A tryptophan in the C-terminal tail of the target, an MBL fold metallo-hydrolase from Bacteroidota, is the most distinctive residue of the site considered here. With the phenylalanine that follows it, it offers an aromatic surface beside two helical stretches, and the binder set against this surface is a nanobody. None of the designs has been made or assayed, so their structures and binding outcomes alike are predictions.

The target sequence is: MVHSLKNDSIGNFRVIETPGHSAGHISLFRERDGVLIIGDAATNMNLLTTVPGLGLPPKIFTSDQQQNIRSLQKLAGLNPSMICFGHGPVMRNTDRKFEQFAAKCVSWFNS

The starting nanobody is: QVQLVESGGGSVQAGGSLRLSCAASGSISSILVMGWFRQAPGKEREGVAALIPGSGVAYYADSVKGRFTVSLDNAKNTVYLQMNSLKPEDTALYYCAADTDVTSFRSNGSDIAYWGQGTQVTVSA

Structure prediction before any mutation:
Amino acid sequence: MVHSLKNDSIGNFRVIETPGHSAGHISLFRERDGVLIIGDAATNMNLLTTVPGLGLPPKIFTSDQQQNIRSLQKLAGLNPSMICFGHGPVMRNTDRKFEQFAAKCVSWFNS
Amino acid sequence: QVQLVESGGGSVQAGGSLRLSCAASGSISSILVMGWFRQAPGKEREGVAALIPGSGVAYYADSVKGRFTVSLDNAKNTVYLQMNSLKPEDTALYYCAADTDVTSFRSNGSDIAYWGQGTQVTVSA
């Protein structure tokens, strides 16, 4: 079996546990350049209109939305420079817009 | 351990202003949210305002929106609550709160890790 050295060179990604969309959901973060492969915790495209823009996946596809929102705060704390999504274009995280998006997902003072 | 020390409470007539301060100290590098809750006698504690230090994003309860402003002095690790156009309904014990989990700032804040001891605000008609 070719056991790749890609854990050393392409394996610069750290696994981040980000449950919510599914119980075992993970995201991948490369610390040297701040690239985040977010998985399904967020989208950068409206899934109905295909218009680009940060959003949560629809609630009906997410097993625990509150946990997903907590996972988004964990990811925002990494201050990623660039985010790759399963849906929508790659986003450069200028002006802390991912952190602002994650904060807006919180149900402040209301439960 | 994080310590929160409030100041600035007092008595004022309706229409007046007060500014509350909350100085944070200790292991504050992990704090992701700071803000204010209040509790009037016989009522459940409720959220007033919150701020995310890194982005400066602020949120307000509907009852205070437009009258209260939360702000942060990063150099002093101090969060402020400017309260203008005060009403008798604003009379309460005001608590500073902080946590490492932004989602804890909901409802009465029962999941919040760090609290001040509170400062009384009294607004007379």

Residues are numbered sequentially along each chain, not by an antibody scheme. In the starting model, target Trp108 is surrounded by binder Val33 of CDR1, Ala50, Ile52 and Tyr59 of CDR2, and Phe105 of CDR3. Target Phe109 rests against framework Phe37 and forms backbone hydrogen bonds with CDR3. Each variant is made from, and compared with, the best design so far, called the working design.

The first variant, R106A, shortens a CDR3 arginine that only grazes target Gln66, Ser107 and Phe109. Once it is introduced, the nanobody is predicted to become a weaker binder, and the change is dropped. The variant cannot be placed reliably on the target, a loss that the arginine's faint contacts do not explain.

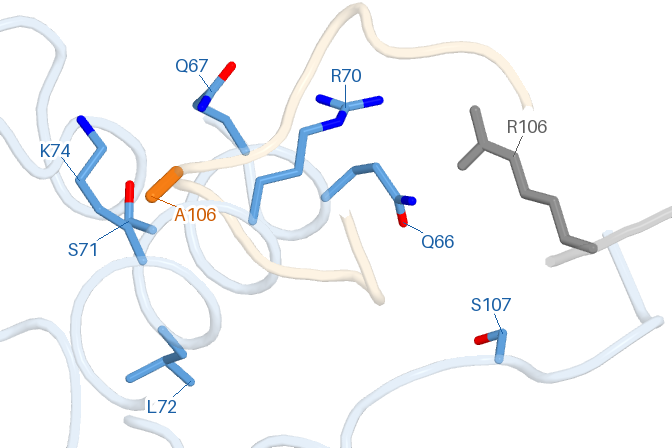
R106A is laid onto the earlier pose near target Gln66, Arg70 and Ser107, with the old side chain gray, the new one orange and target residues blue. Throughout, dashed lines are the polar contacts of just the one model drawn; the text counts only contacts that most of the models share.

Y59V replaces the CDR2 tyrosine that lies against target Trp108. Predicted binding under this change is improved, and the variant becomes the working design. Val59 keeps the contact with Trp108 and also meets target Phe109, so a compact, nonpolar side chain may fit beside these rings more comfortably than another ring does.

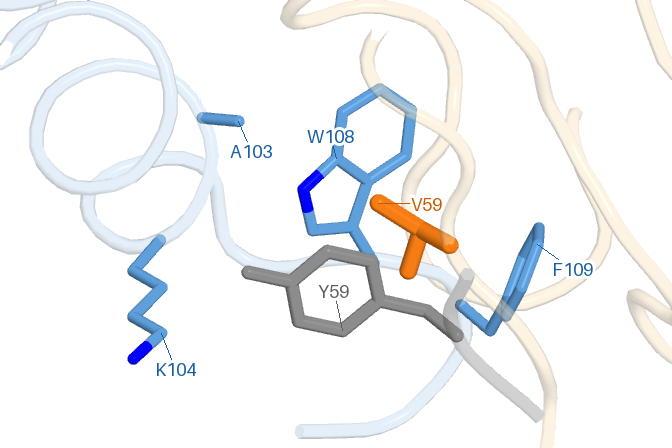
Y59V is shown with target Ala103, Lys104, Trp108 and Phe109.

T103R puts arginine in place of a CDR3 threonine that, in the working design, hydrogen-bonds to target Gln66. The computed effect is a much looser hold, and threonine stays. No dependable binding pose emerges; plausibly, a long cationic side chain is unwelcome so near target Arg70.

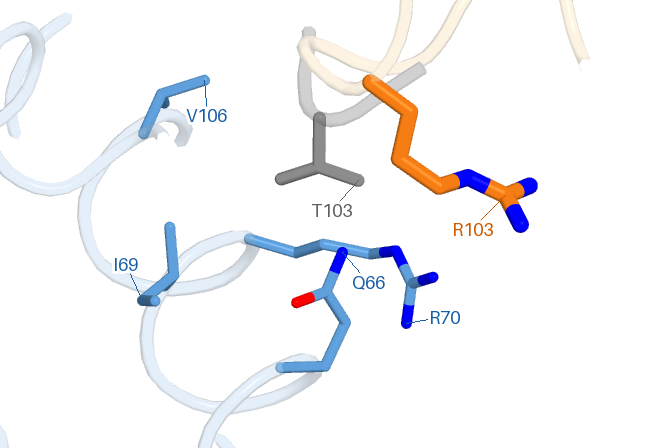
T103R is laid onto the earlier pose beside target Gln66, Ile69, Arg70 and Val106.

R106T and S107N alter adjacent CDR3 residues. Binder Arg106 brushes target Gln66 and the tail from Ser107 to Phe109, while binder Ser107 shares a backbone hydrogen bond with Phe109. Under the pair, modelled affinity moves sharply downward, and neither is kept. The complex is uncertain, and since a backbone bond needs no particular side chain, an altered loop shape is one possible cause.

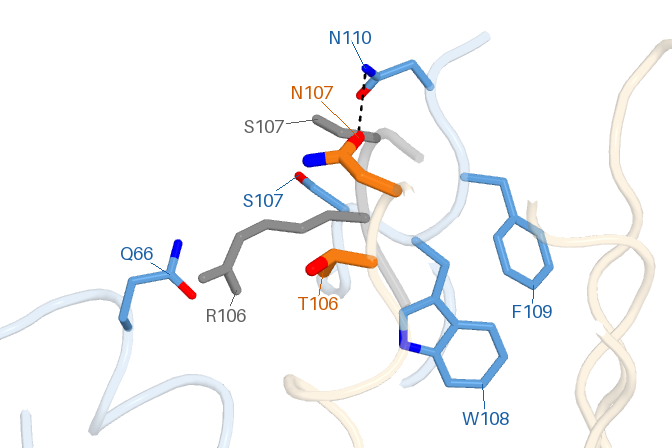
R106T and S107N appear with target Gln66 and the stretch from Ser107 to Asn110.

R106L gives the same lightly engaged arginine a branched, nonpolar replacement. If this change is made, binding is likely to be far poorer, so arginine remains. The model finds no convincing placement. As neither alanine nor leucine serves, the position may depend on arginine's reach or polar end.

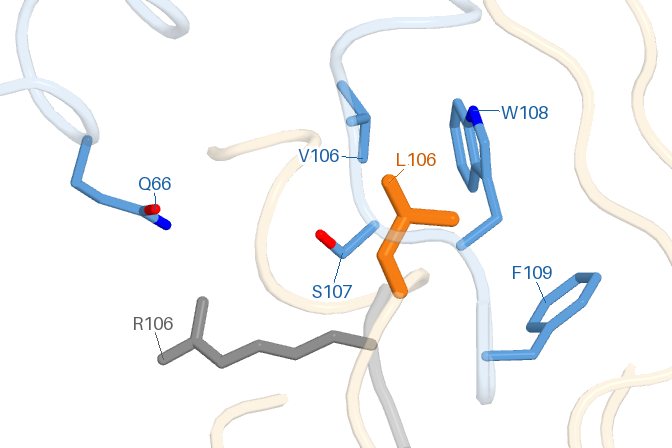
R106L is overlaid on the earlier pose near target Gln66, Val106, Trp108 and Phe109.

D101G removes the CDR3 aspartate that lies against target Arg70 and forms a salt bridge with it. In the predictions, this appears to compromise binding severely, and it is discarded. No pose can be trusted. The lost charge pair is the simplest explanation, although glycine may also make the loop more flexible.

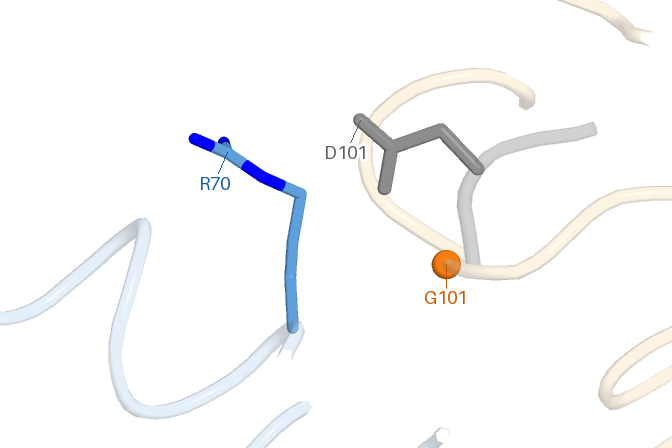
D101G is shown opposite target Arg70.

D101N and V102L together alter that aspartate and its neighbour Val102, which nestles among target Gln73, Val106 and Trp108. With both introduced, the nanobody is expected to bind far more weakly, and the working design stands. Its placement becomes doubtful. Asparagine keeps the aspartate's size without its charge, and leucine may crowd the valine's niche, but the two effects cannot be separated.

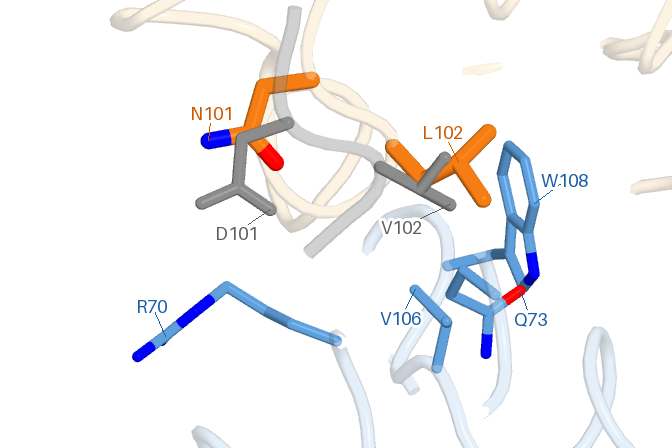
D101N and V102L are drawn with target Arg70, Gln73, Val106 and Trp108.

V57N changes a CDR2 valine resting on target Glu99, Gln100 and Ala103, while T103Y changes the threonine bonded to target Gln66. Computed binding under these changes is greatly impaired, and both are set aside. New contacts cannot be assigned. A polar amide may suit the valine's position poorly, or the tyrosine ring may be too bulky for the space beside the helix.

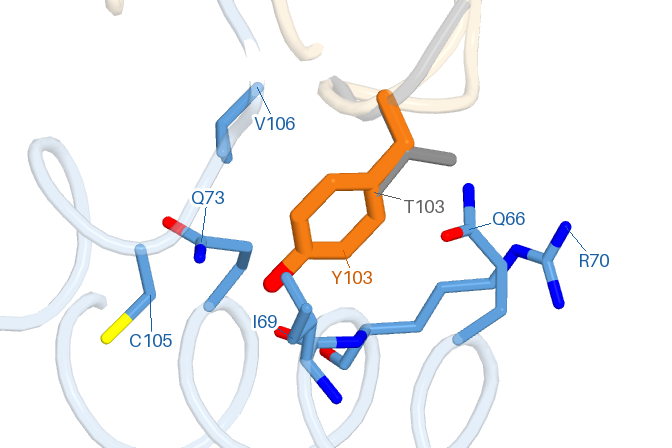
T103Y is laid onto the earlier pose among target Gln66, Ile69, Arg70 and Val106.

V102M and R106L replace the CDR3 valine beside target Gln73, Val106 and Trp108 and the arginine that skims the tail. The predicted hold on the target is far looser, and neither change is retained. There is no reliable complex to inspect. R106L already incurs a large loss by itself, so this variant says little about methionine.

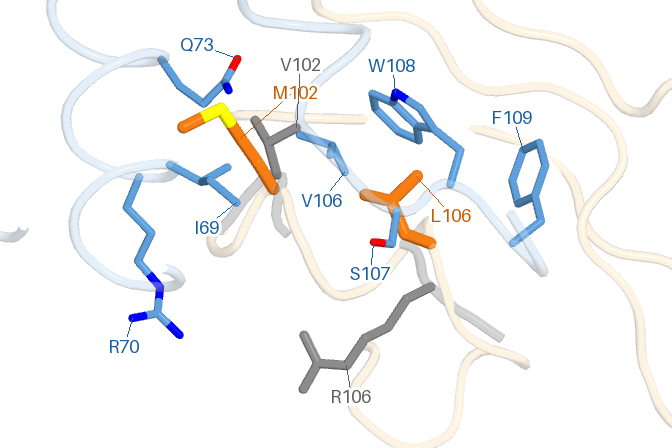
V102M and R106L are overlaid on the earlier pose with target Gln73, Val106, Trp108 and Phe109.

S55D and V57E bring carboxylates into CDR2. Binder Ser55 touches target Glu99 and hydrogen-bonds through its backbone to target Arg96, and Val57 lies on target Glu99, Gln100 and Ala103. Under these changes, predicted affinity falls steeply, and the pair is dropped. The binder has no settled position. Repulsion from Glu99 probably outweighs any attraction to Arg96, though either substitution could be responsible.

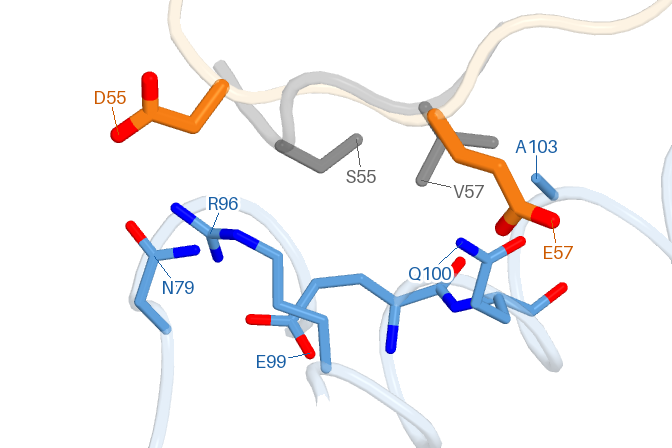
S55D and V57E are laid onto the earlier pose near target Arg96, Glu99, Gln100 and Ala103.

P53T replaces a CDR2 proline with no lasting target contact, and V59Y restores tyrosine where valine meets target Trp108 and Phe109. If both are made, binding is expected to be poorer, so proline and valine remain. Thr53 is likewise unengaged, while Tyr59 touches target Ala103 and Trp108 and hydrogen-bonds to the backbone of Lys104, but misses Phe109. The result agrees with the earlier preference for valine, although losing the proline's rigidity may contribute.

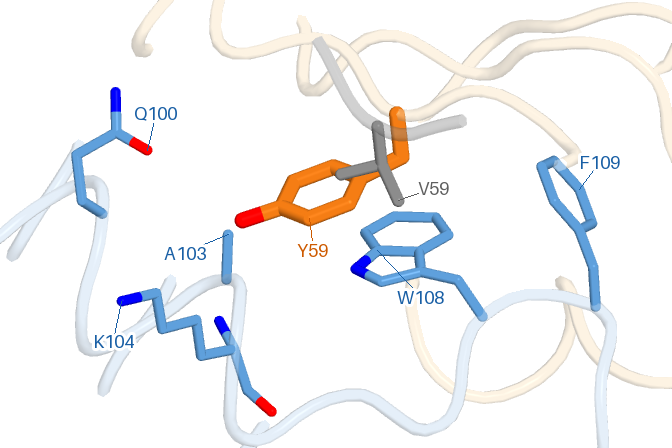
V59Y is shown with target Ala103, Lys104, Trp108 and Phe109.

V59Y next accompanies D111G, so the valine on the target's aromatic pair changes along with a CDR3 aspartate that makes no consistent contact. By computation, the combination appears to weaken binding, and it is not adopted. Gly111 gains no steady partner, and this time Tyr59 touches both target Trp108 and Phe109. Contact with Phe109 therefore cannot by itself explain valine's apparent advantage; closeness of fit may matter, or the glycine may carry its own cost.

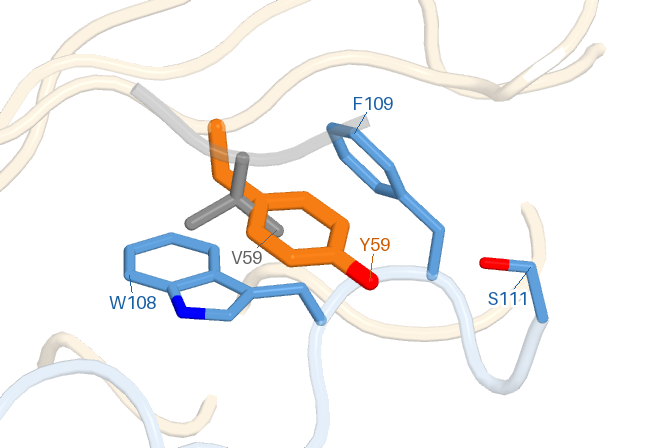
V59Y appears beside target Trp108, Phe109 and Ser111.

V57S and V102I replace the binder valines that lie, respectively, on target Glu99, Gln100 and Ala103 and among target Gln73, Val106 and Trp108. Once they are introduced, the modelled nanobody becomes a much weaker binder, and both valines stay. No credible pose results. Serine offers less nonpolar surface and isoleucine needs more room, and either could account for the loss.

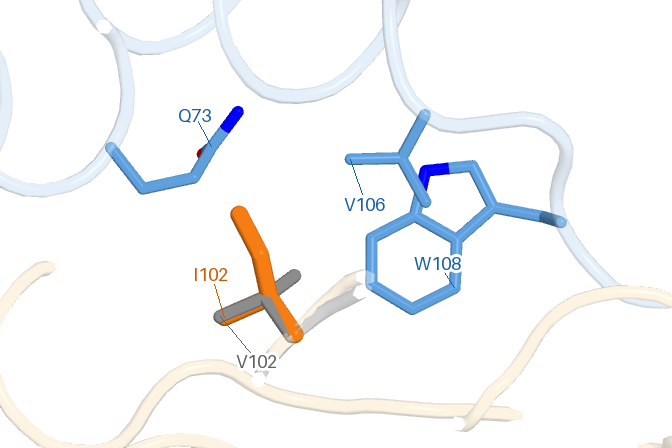
V102I is overlaid on the earlier pose among target Gln73, Val106 and Trp108.

V57I and T103L enlarge the CDR2 valine on target Glu99, Gln100 and Ala103 and the CDR3 threonine bonded to target Gln66. Predicted binding under this pair is greatly improved, and both join Y59V in the working design. Ile57 keeps the valine's partners, while Leu103 trades the hydrogen bond for packing against target Gln66, Ile69, Arg70 and Val106. Elsewhere, binder Ile52 gains contact with target Ala103, and binder Arg106 settles against target Val106 and hydrogen-bonds to its backbone, though binder Ser107 loses its backbone bond to Phe109. Fuller aliphatic packing against the helices is the likely benefit, but neither change can be credited alone.

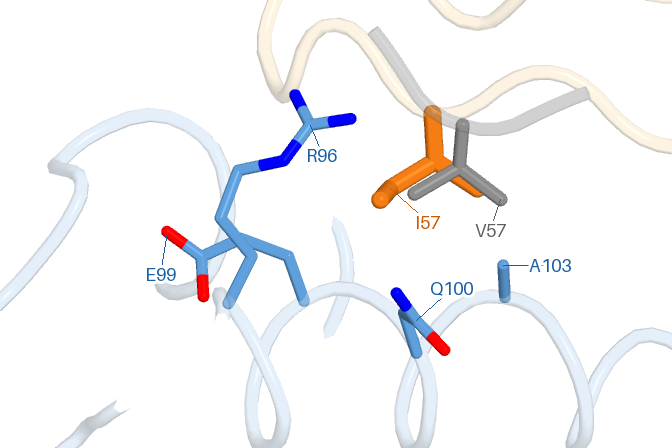
V57I is shown with target Arg96, Glu99, Gln100 and Ala103.

V59L lengthens the CDR2 valine on target Trp108 and Phe109, and V102D places a charge where valine meets target Gln73, Val106 and Trp108. The computed effect is a far looser grip, and the variant is discarded. Its binding geometry is unresolved. Burying a carboxylate among largely nonpolar neighbours is probably costly, and leucine may also be too large for its position.

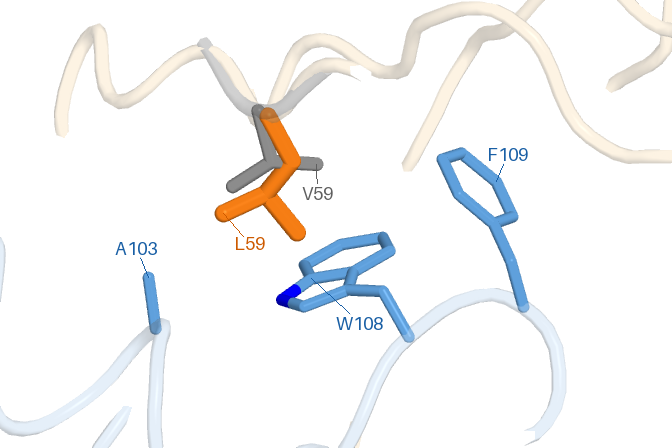
V59L is laid onto the earlier pose beside target Ala103, Trp108 and Phe109.

D101S substitutes a small, neutral side chain for the aspartate paired with target Arg70. Under this change, expected affinity moves far downward, and aspartate is retained. The variant has no trustworthy pose. Serine fares as badly as glycine without adding as much flexibility, which points to the missing salt bridge as the shared cause.

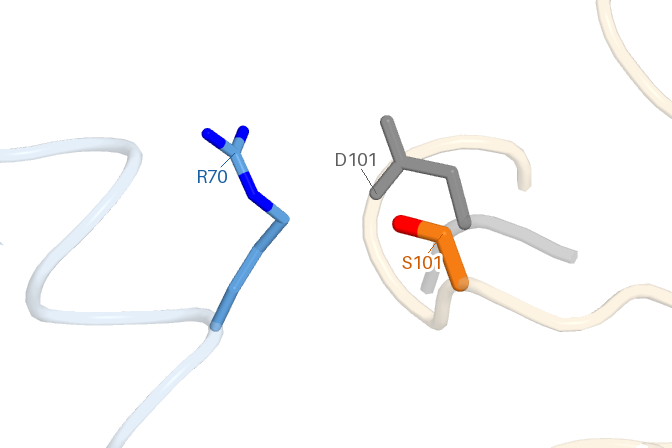
D101S is drawn with target Arg70.

S55G trims the CDR2 serine, now against target Ala76 and Glu99, while F105S replaces the CDR3 phenylalanine that lies on target Trp108 and shares a backbone hydrogen bond with Phe109. In the modelling, these changes appear to undermine binding severely, and neither is carried forward. The interface cannot be reconstructed with confidence. Loss of the ring against Trp108 is a plausible cause, though a more flexible CDR2 may add to it.

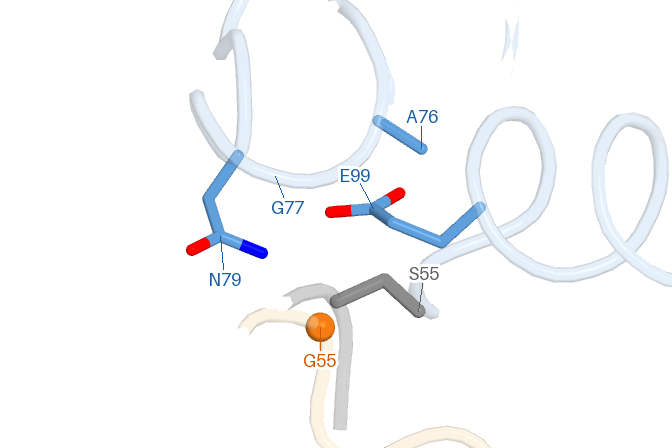
S55G is overlaid on the earlier pose near target Ala76, Gly77, Asn79 and Glu99.

The best design overall carries V57I, Y59V and T103L. It is predicted to bind far better than the starting nanobody, and its interface is modelled with confidence.

Its sequence is: QVQLVESGGGSVQAGGSLRLSCAASGSISSILVMGWFRQAPGKEREGVAALIPGSGIAVYADSVKGRFTVSLDNAKNTVYLQMNSLKPEDTALYYCAADTDVLSFRSNGSDIAYWGQGTQVTVSA

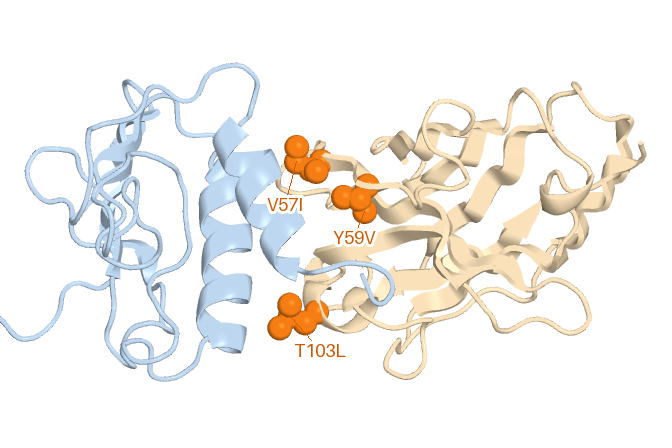
The whole final complex is shown with the target pale blue, the binder pale orange and the side chains of V57I, Y59V and T103L as orange spheres.

The predictions favor a binder that encloses target Trp108 and Phe109 in nonpolar side chains, here Val33, Phe37, Ala50, Ile52, Val59, Val102 and Phe105, with compact valine preferred to tyrosine at position 59. Against the helices they favor aliphatic residues, binder Ile57 and Leu103 taken together, and a negative charge at binder position 101 facing target Arg70. They also favor keeping binder Arg106, which looks marginal at first but hydrogen-bonds to the backbone of target Val106, Phe109 and Asn110 in the final model.

The clearest things to avoid in the binder, each supported by single changes, are removing the charge of Asp101, replacing Arg106 with a nonpolar residue, and putting arginine at position 103. Polar or acidic residues at 57, tyrosine at 103, and the replacements tried for Ser55, Val102 and Phe105 also accompany large predicted losses, but they occur only in paired changes, so their individual costs remain uncertain.